Remodelling a minibinder against a Hymenobacter HEAT repeat protein

The target was a HEAT repeat domain-containing protein from Hymenobacter, possibly a single domain of it: MTPLPAKAIFSALPQYSALPLEELVNGLQHASPQVRAQALAALGSLPSATTLAPMVAAITNAQNRQTPWFGFITVSWVGIVALVETGEAQAQQAAREIISKWDTDERNHLLSWLKDFPAYAQALAA

The starting design was a 75-residue minibinder: MSEAMKKFESLSEEEKRRVLEKFVNKGLEEYLSFLAKIFGNNSLKELDKVADEKDKEAEEFEKELFERFLKKYLN

Backbone model:
């Protein structure tokens, strides 16, 4: 198991990290893509037992798949990275299963970008 | 359109992707700092009223950040 780096790629803003789990899960339904992305990033710092299902639903949502957040990073990509950042095998397996269903160009672009973050690329390739 | 932007637009799609990957990796921390500033301590309920405005501010900052990056990276 390759250890994740000490600092997350997408550190959630402090106001999101302090929110209760229920409010973060509700934030995944917010109209703003910034709020949805922040909720996903914050959920990645929490144990996946109660967060995994709502995170998977948000990541696979077509709007989030198509909504840019920063550069080429979509809201769904923030969620994929957040699943990896949980550090939990079942969340990382869910992320691999999700991206296995993407067309080859999108999956290859994600992995190409993550070459600069090799622990994340390894978790997604396994 | 700046000279740096004209150079970027003339690149192949593969070269544009690589420039964009470098931009994202170099710019992400500053972008997150900006988001922290403009979202402040707003609750999710308060953001229902102002999120469109804040989203627009974030998009404008990203554009400024990209133009600054290109001036350094392509010049």
């Amino acid at each position: 198991m390759t250890p994740l780096p000490a600092k997350a790629i997408f550190s959630a803003l402090p106001q999101y990290s302090a929110l209760p789990l229920e409010e973060l899960v509700n934030g995944l339904q917010h109209a703003s893509p910034q709020v949805r992305a922040q909720a996903l990033a914050a959920l990645g710092s929490l144990p996946s037992a109660t967060t995994l299902a709502p995170m998977v639903a948000a990541i696979t949502n077509a709007q989030n798949r198509q909504t840019p957040w920063f550069g080429f990073i979509t809201v769904s990509w923030v969620g994929i990275v957040a699943l990896v950042e949980t550090g939990e095998a079942q969340a990382q397996q869910a992320a691999r299963e999700i991206i296995s269903k993407w067309d080859t160009d999108e999956r290859n672009h994600l992995l190409s970008w993550l070459k600069d973050f090799p622990a994340y690329a390894q978790a997604l390739a396994a | 359109m700046s000279e740096a932007m004209k150079k970027f637009e003339s690149l192949s799609e593969e070269e544009k992707r690589r420039v964009l990957e470098k931009f994202v990796n170099k710019g992400l921390e500053e972008y997150l700092s900006f988001l922290a500033k403009i979202f402040g301590n707003n609750s999710l309920k308060e953001l229902d009223k102002v999120a469109d405005e804040k989203d627009k501010e974030a998009e404008e900052f990203e554009k400024e950040l990209f133009e600054r990056f290109l001036k350094k990276y392509l010049n």

The binder's second helix lay across the target's W69, F70, F72 and I73 loop, reaching toward target H109, W113 and D116. Its third helix ran past target F70, Q34, S32 and H30 to Y16 and L19. All structures and effects on binding here were computed, not measured. Substitutions are always in the binder, and each variant was built on the best design so far, called the reference.

G40N, A58P and E62Y together made the binder far inferior in predicted binding. No reliable pose emerged. Proline may have disrupted the third helix, whose E62 had hydrogen-bonded to the backbone of target G71.

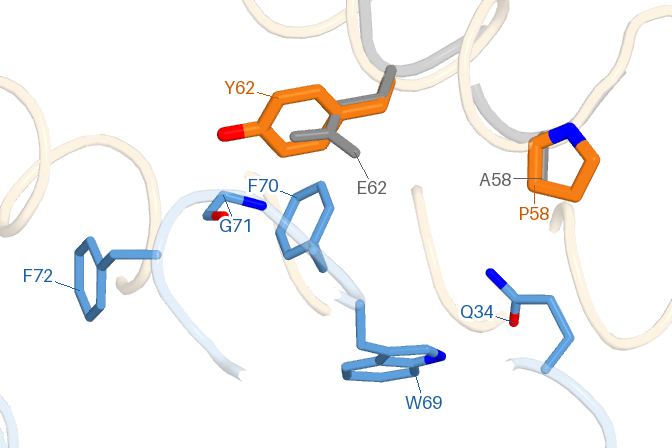
E62Y and A58P laid onto the earlier pose near target Q34 and F70, with old side chains gray, new ones orange and target residues blue. These views use one predicted model apiece and draw its polar contacts as dashes; only those that persist from model to model count as bonds in the text.

Given R17K, L20F and V24I, the binder was expected to bind worse. Both larger hydrophobic residues kept their contacts around target F72. K17 still touched target H109 but lost arginine's salt bridge to D105, a possible cost.

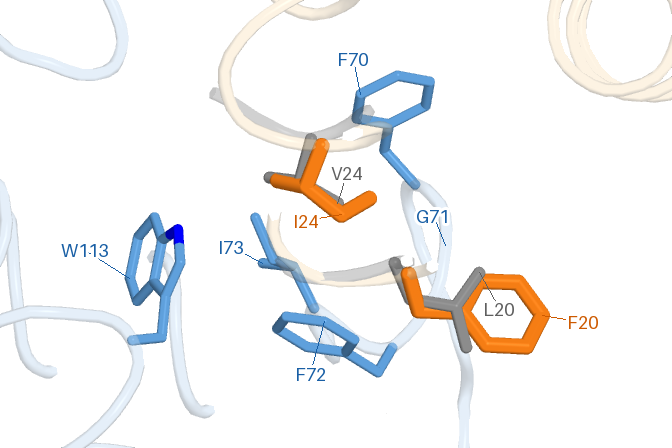
V24I and L20F beside target F70, F72 and W113.

The L20A, N25I and E62D variant was modelled as associating about as readily as the reference, which stayed. Alanine still reached target F72, and aspartate kept the bond to target G71. I25 traded hydrogen bonds to target W113 and D116 for packing, so those bonds seemed dispensable here.

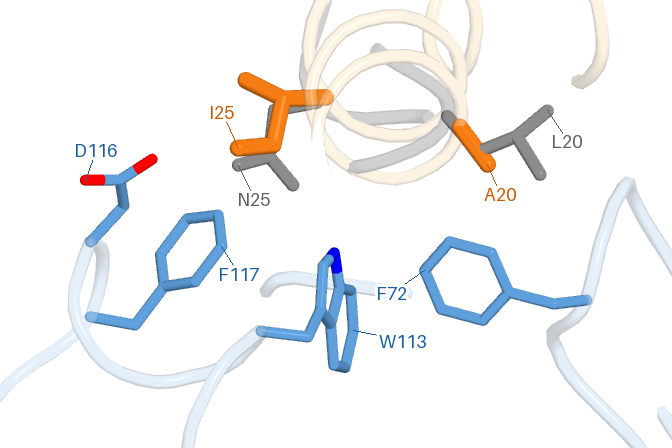
N25I and L20A with target F72, W113 and D116.

Grafting on Y31V, L32Y and G40Q greatly loosened the predicted grip. Y31 had rested on target W69 and F70 and hydrogen-bonded to Q34 and the W69 backbone; valine retained only F70. Y32 gained a bond to the target's S11 backbone, while Q40 lost glycine's bond to target Q15.

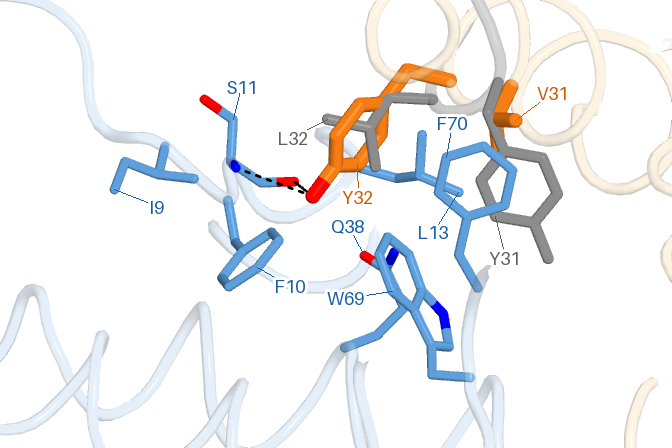
L32Y and Y31V among target S11, W69 and F70.

V24N, L35Q and G40N hurt computed binding badly. Valine had nestled among target F70, F72, I73 and W113, whereas asparagine reached only F72 and I73. A polar amide probably suited that greasy pocket poorly, and Q35's new hydrogen bonds to target Q34 and Q38 brought no rescue.

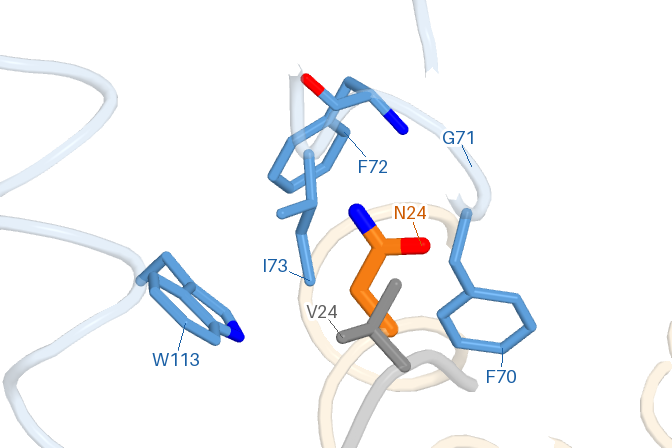
V24N amid target F70, F72, I73 and W113.

For V24P, G27K and Y31F, the computed outcome was strongly negative, with no trustworthy pose. Proline could have distorted the second helix, or lysine crowded target F70, which glycine had only grazed.

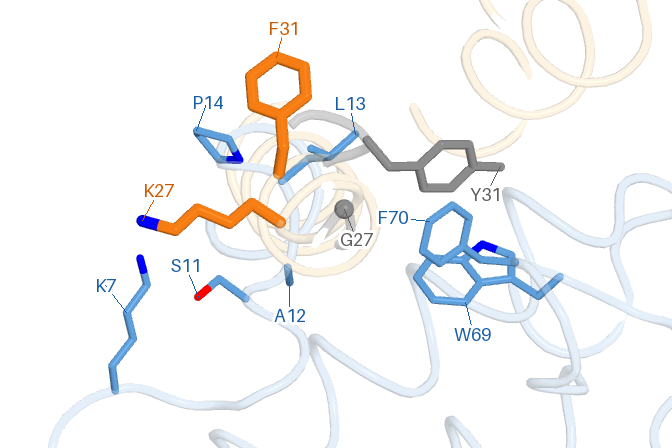
Y31F and G27K laid onto the earlier pose near target W69 and F70.

E9K, L28I and L32Q gave a design predicted to be superior, and it became the reference. Q32 kept leucine's contact with target W69 and added hydrogen bonds to Q38 and the S11 backbone, so an amide plausibly suited this partly polar edge. I28 gave up target I9 but held F10, W69 and F70. Position 9 stayed clear of the target.

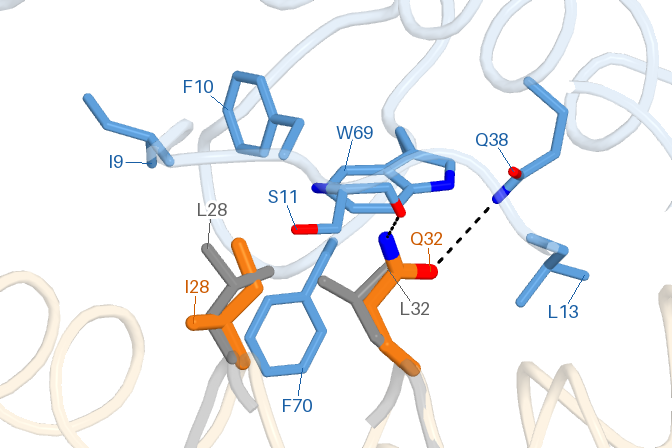
L28I and L32Q near target F10, S11, Q38 and W69.

With E21L, N25Y and L35M, the binder would likely bind far worse. L21 and M35 preserved the earlier packing, but Y25 lost the bonds to target W113 and D116, touching only F117. Since isoleucine had been tolerated without those bonds, tyrosine's bulk was the likelier problem there.

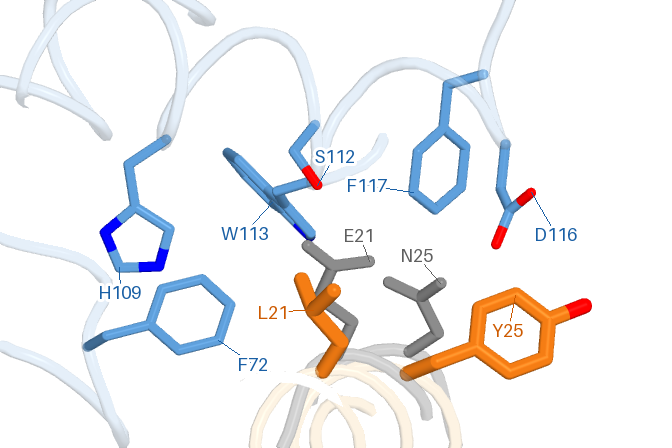
E21L and N25Y beside target W113, D116 and F117.

The N25Y, Y31T and A36R variant associated much less readily in the model. Y25 again lacked asparagine's hydrogen bonds, and T31 lost target W69 and Q34. R36 leaned more on target L13 than alanine had, apparently without compensating.

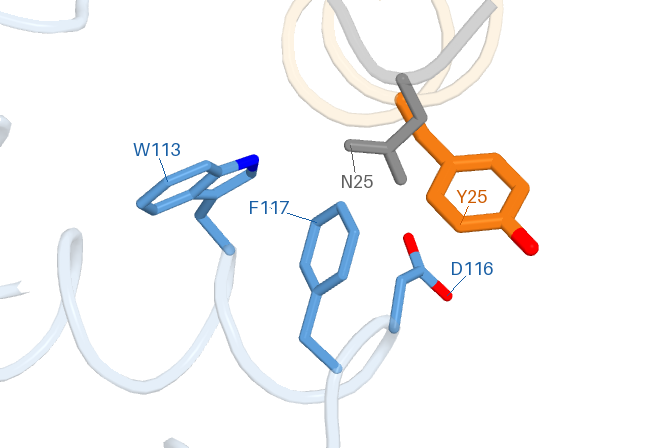
N25Y with target W113, D116 and F117.

Adding R17Q, D48Y and A51V loosened the modelled grip. Q17 lost the salt bridge to target D105, and Y48 replaced a hydrogen bond to target H30 with packing. V51 filled in against target H30 and S32, but the polar losses perhaps mattered more.

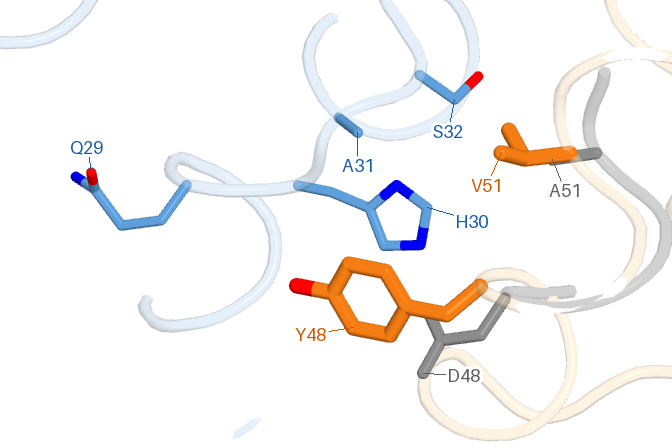
D48Y and A51V beside target H30 and S32.

L35F, L44D and E62D were predicted to damage binding severely. F35 spread from target Q34 onto L13 and Q38, and D62 kept its contacts. The likeliest culprit was D44, which put a charge where leucine had covered target Y16 and L19, and let go of both.

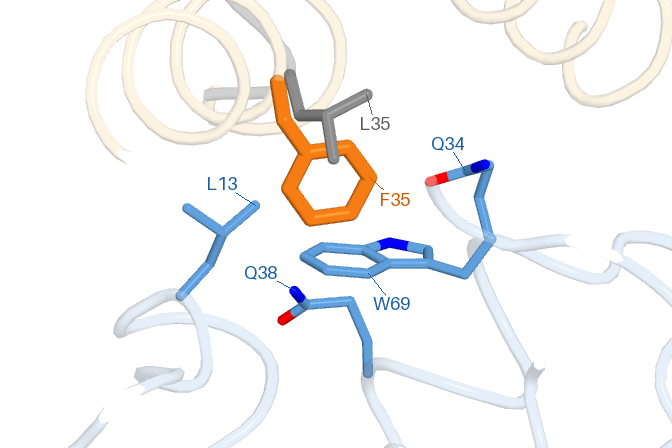
L35F among target L13, Q34, Q38 and W69.

Y31A, L35F and L65V also came out strongly negative for computed binding. A31 retained only target F70, and the shorter V65 no longer reached that ring. F35 picked up target W69, but seemingly could not replace the tyrosine.

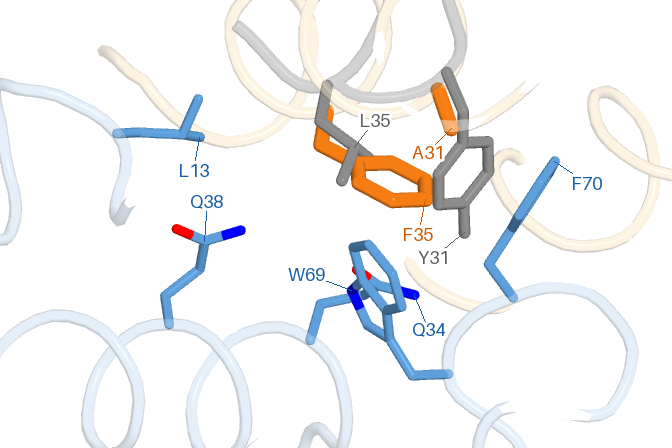
L35F and Y31A near target Q34, W69 and F70.

F23M, Y31S and D55G left the design far below the reference in predicted binding, without a dependable pose. The substitutions removed two rings that had flanked target F70, along with the aspartate bonded to target S32, so the blame could not be apportioned.

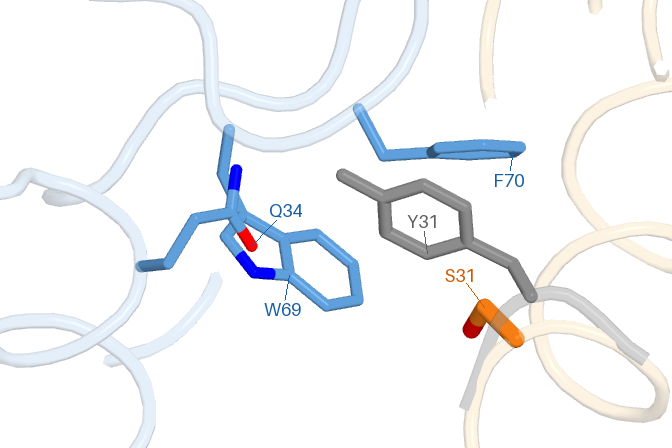
Y31S with target Q34, W69 and F70.

Carrying E21M, F23L and A51R, the binder was expected to bind much worse. L23 fell away from target F70, and both M21 and the unchanged V24 lost target W113, suggesting a poorer seat for the second helix. R51 gained packing on target H30 and S32.

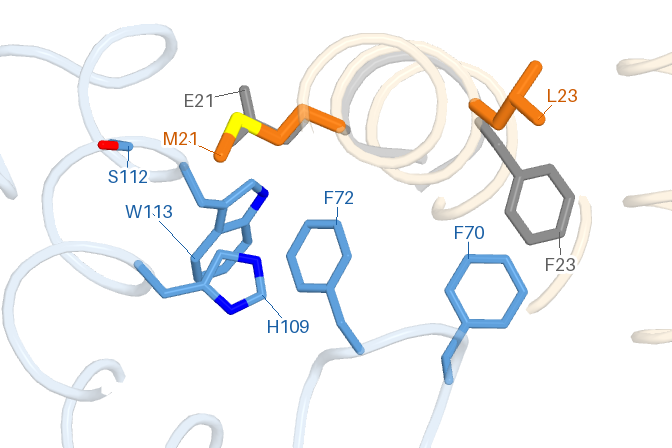
E21M and F23L near target F70, F72 and S112.

The F23V, G40Q and E62M variant was modelled as associating far less readily. V23 lost target F70, as did the unchanged binder L65. M62 still touched that ring but lacked a carboxylate to accept the target's G71 backbone hydrogen bond. Q40, like the reference's glycine, only brushed target Q15.

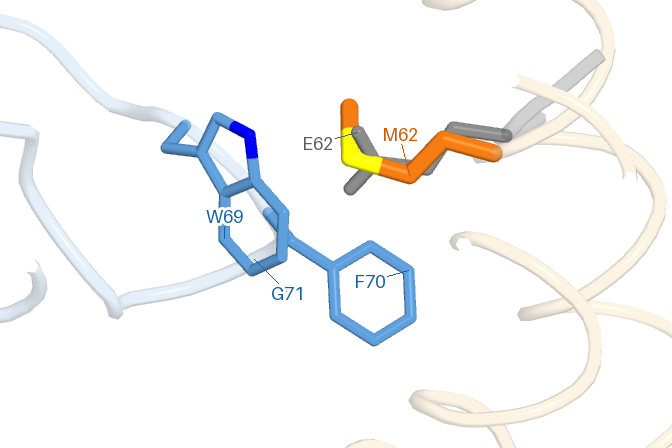
E62M beside target W69, F70 and G71.

Introducing L20K, Y31V and D55E sharply weakened the predicted grip. K20 still lay on target F72, and E55 kept the bond to target S32 while adding contacts with P33 and Q34. Suspicion fell on V31, which again surrendered target W69.

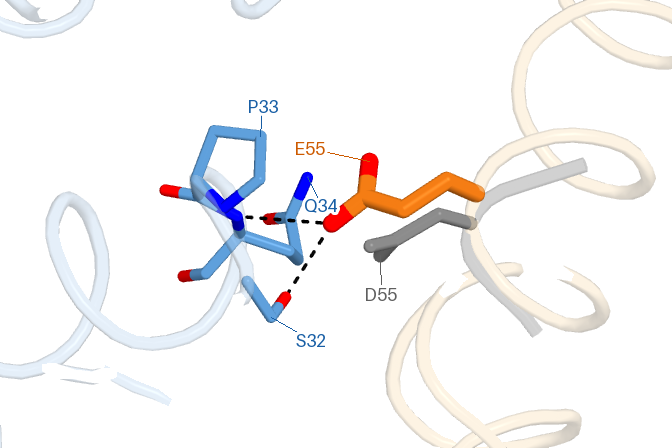
D55E with target S32, P33 and Q34.

E29Y, S43Q and D55K hurt modelled binding. Y29 exchanged a salt bridge with target K7 for packing on K7 and I9, and K55 lost the bond to target S32. Either polar loss could have mattered; position 43 remained off the interface.

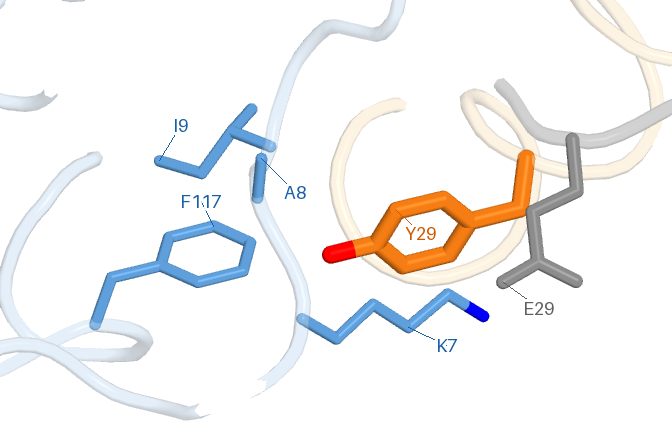
E29Y beside target K7 and I9.

The computed result for L20W, F23P and A36Y was strongly negative. W20 extended from target F72 to G71, and Y36 covered target L13 and P14. P23, however, lost target F70 and probably strained its helix.

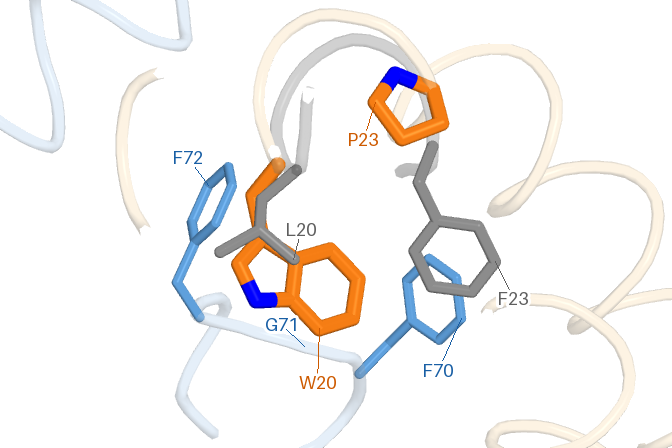
L20W and F23P near target F70, G71 and F72.

Y31F, K54L and E62D improved predicted binding and were carried forward. F31 dropped tyrosine's hydrogen bonds yet stayed on target W69 and F70, suggesting that the ring mattered more than the hydroxyl. L54 met target Q34, where lysine had made no lasting contact, and D62 preserved the contacts with target F70 and G71. No substitution could be credited alone.

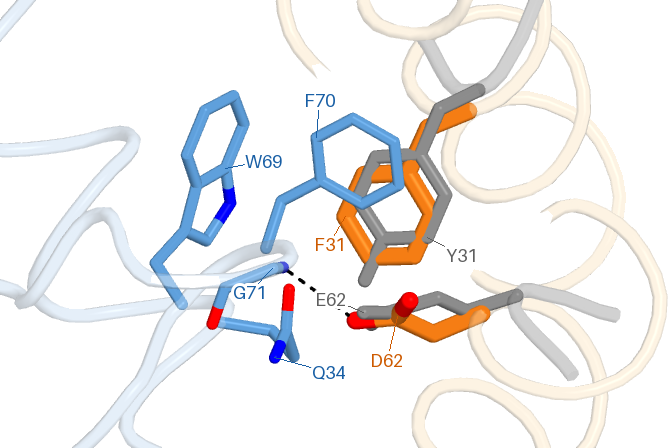
Y31F and E62D with target Q34, W69, F70 and G71.

That variant was the overall best, carrying E9K, L28I, Y31F, L32Q, K54L and E62D, with a confidently modelled interface and far better predicted binding than the start: MSEAMKKFKSLSEEEKRRVLEKFVNKGIEEFQSFLAKIFGNNSLKELDKVADELDKEAEEFDKELFERFLKKYLN

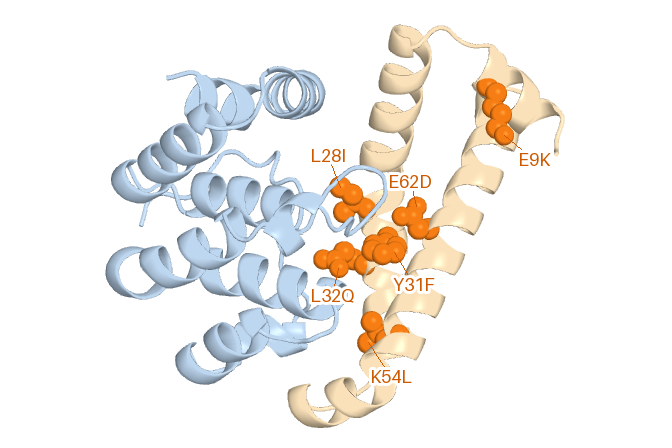
The final complex, target pale blue and binder pale orange, with side chains changed from the start as orange spheres.

Because substitutions always came in groups, the preferences at single positions remain inferences. Above all, the predictions favored hydrophobic cover for the target's W69 to I73 loop: aromatic rings at binder positions 23 and 31, a compact valine at 24, and aliphatic support from I28 and L65. Binder L44 supplied similar cover for target Y16 and L19, as did L35 and L54 for target Q34.

Around that core, the favored designs had polar partners: binder Q32 for target S11 and Q38, D48 for target H30, D55 for target S32, and an acid at 62 for the target's G71 backbone. Both variants replacing binder R17 fared worse, although its salt bridge was not evident in the final model, where binder R18 paired with target D116.

The predictions argued against prolines within the helices, non-aromatic residues at 23 or 31, a polar residue at 24, tyrosine at 25 and a charge at 44. Every variant that replaced G40 or L35 also fared badly, and extra packing elsewhere never made up for losing a ring against target F70.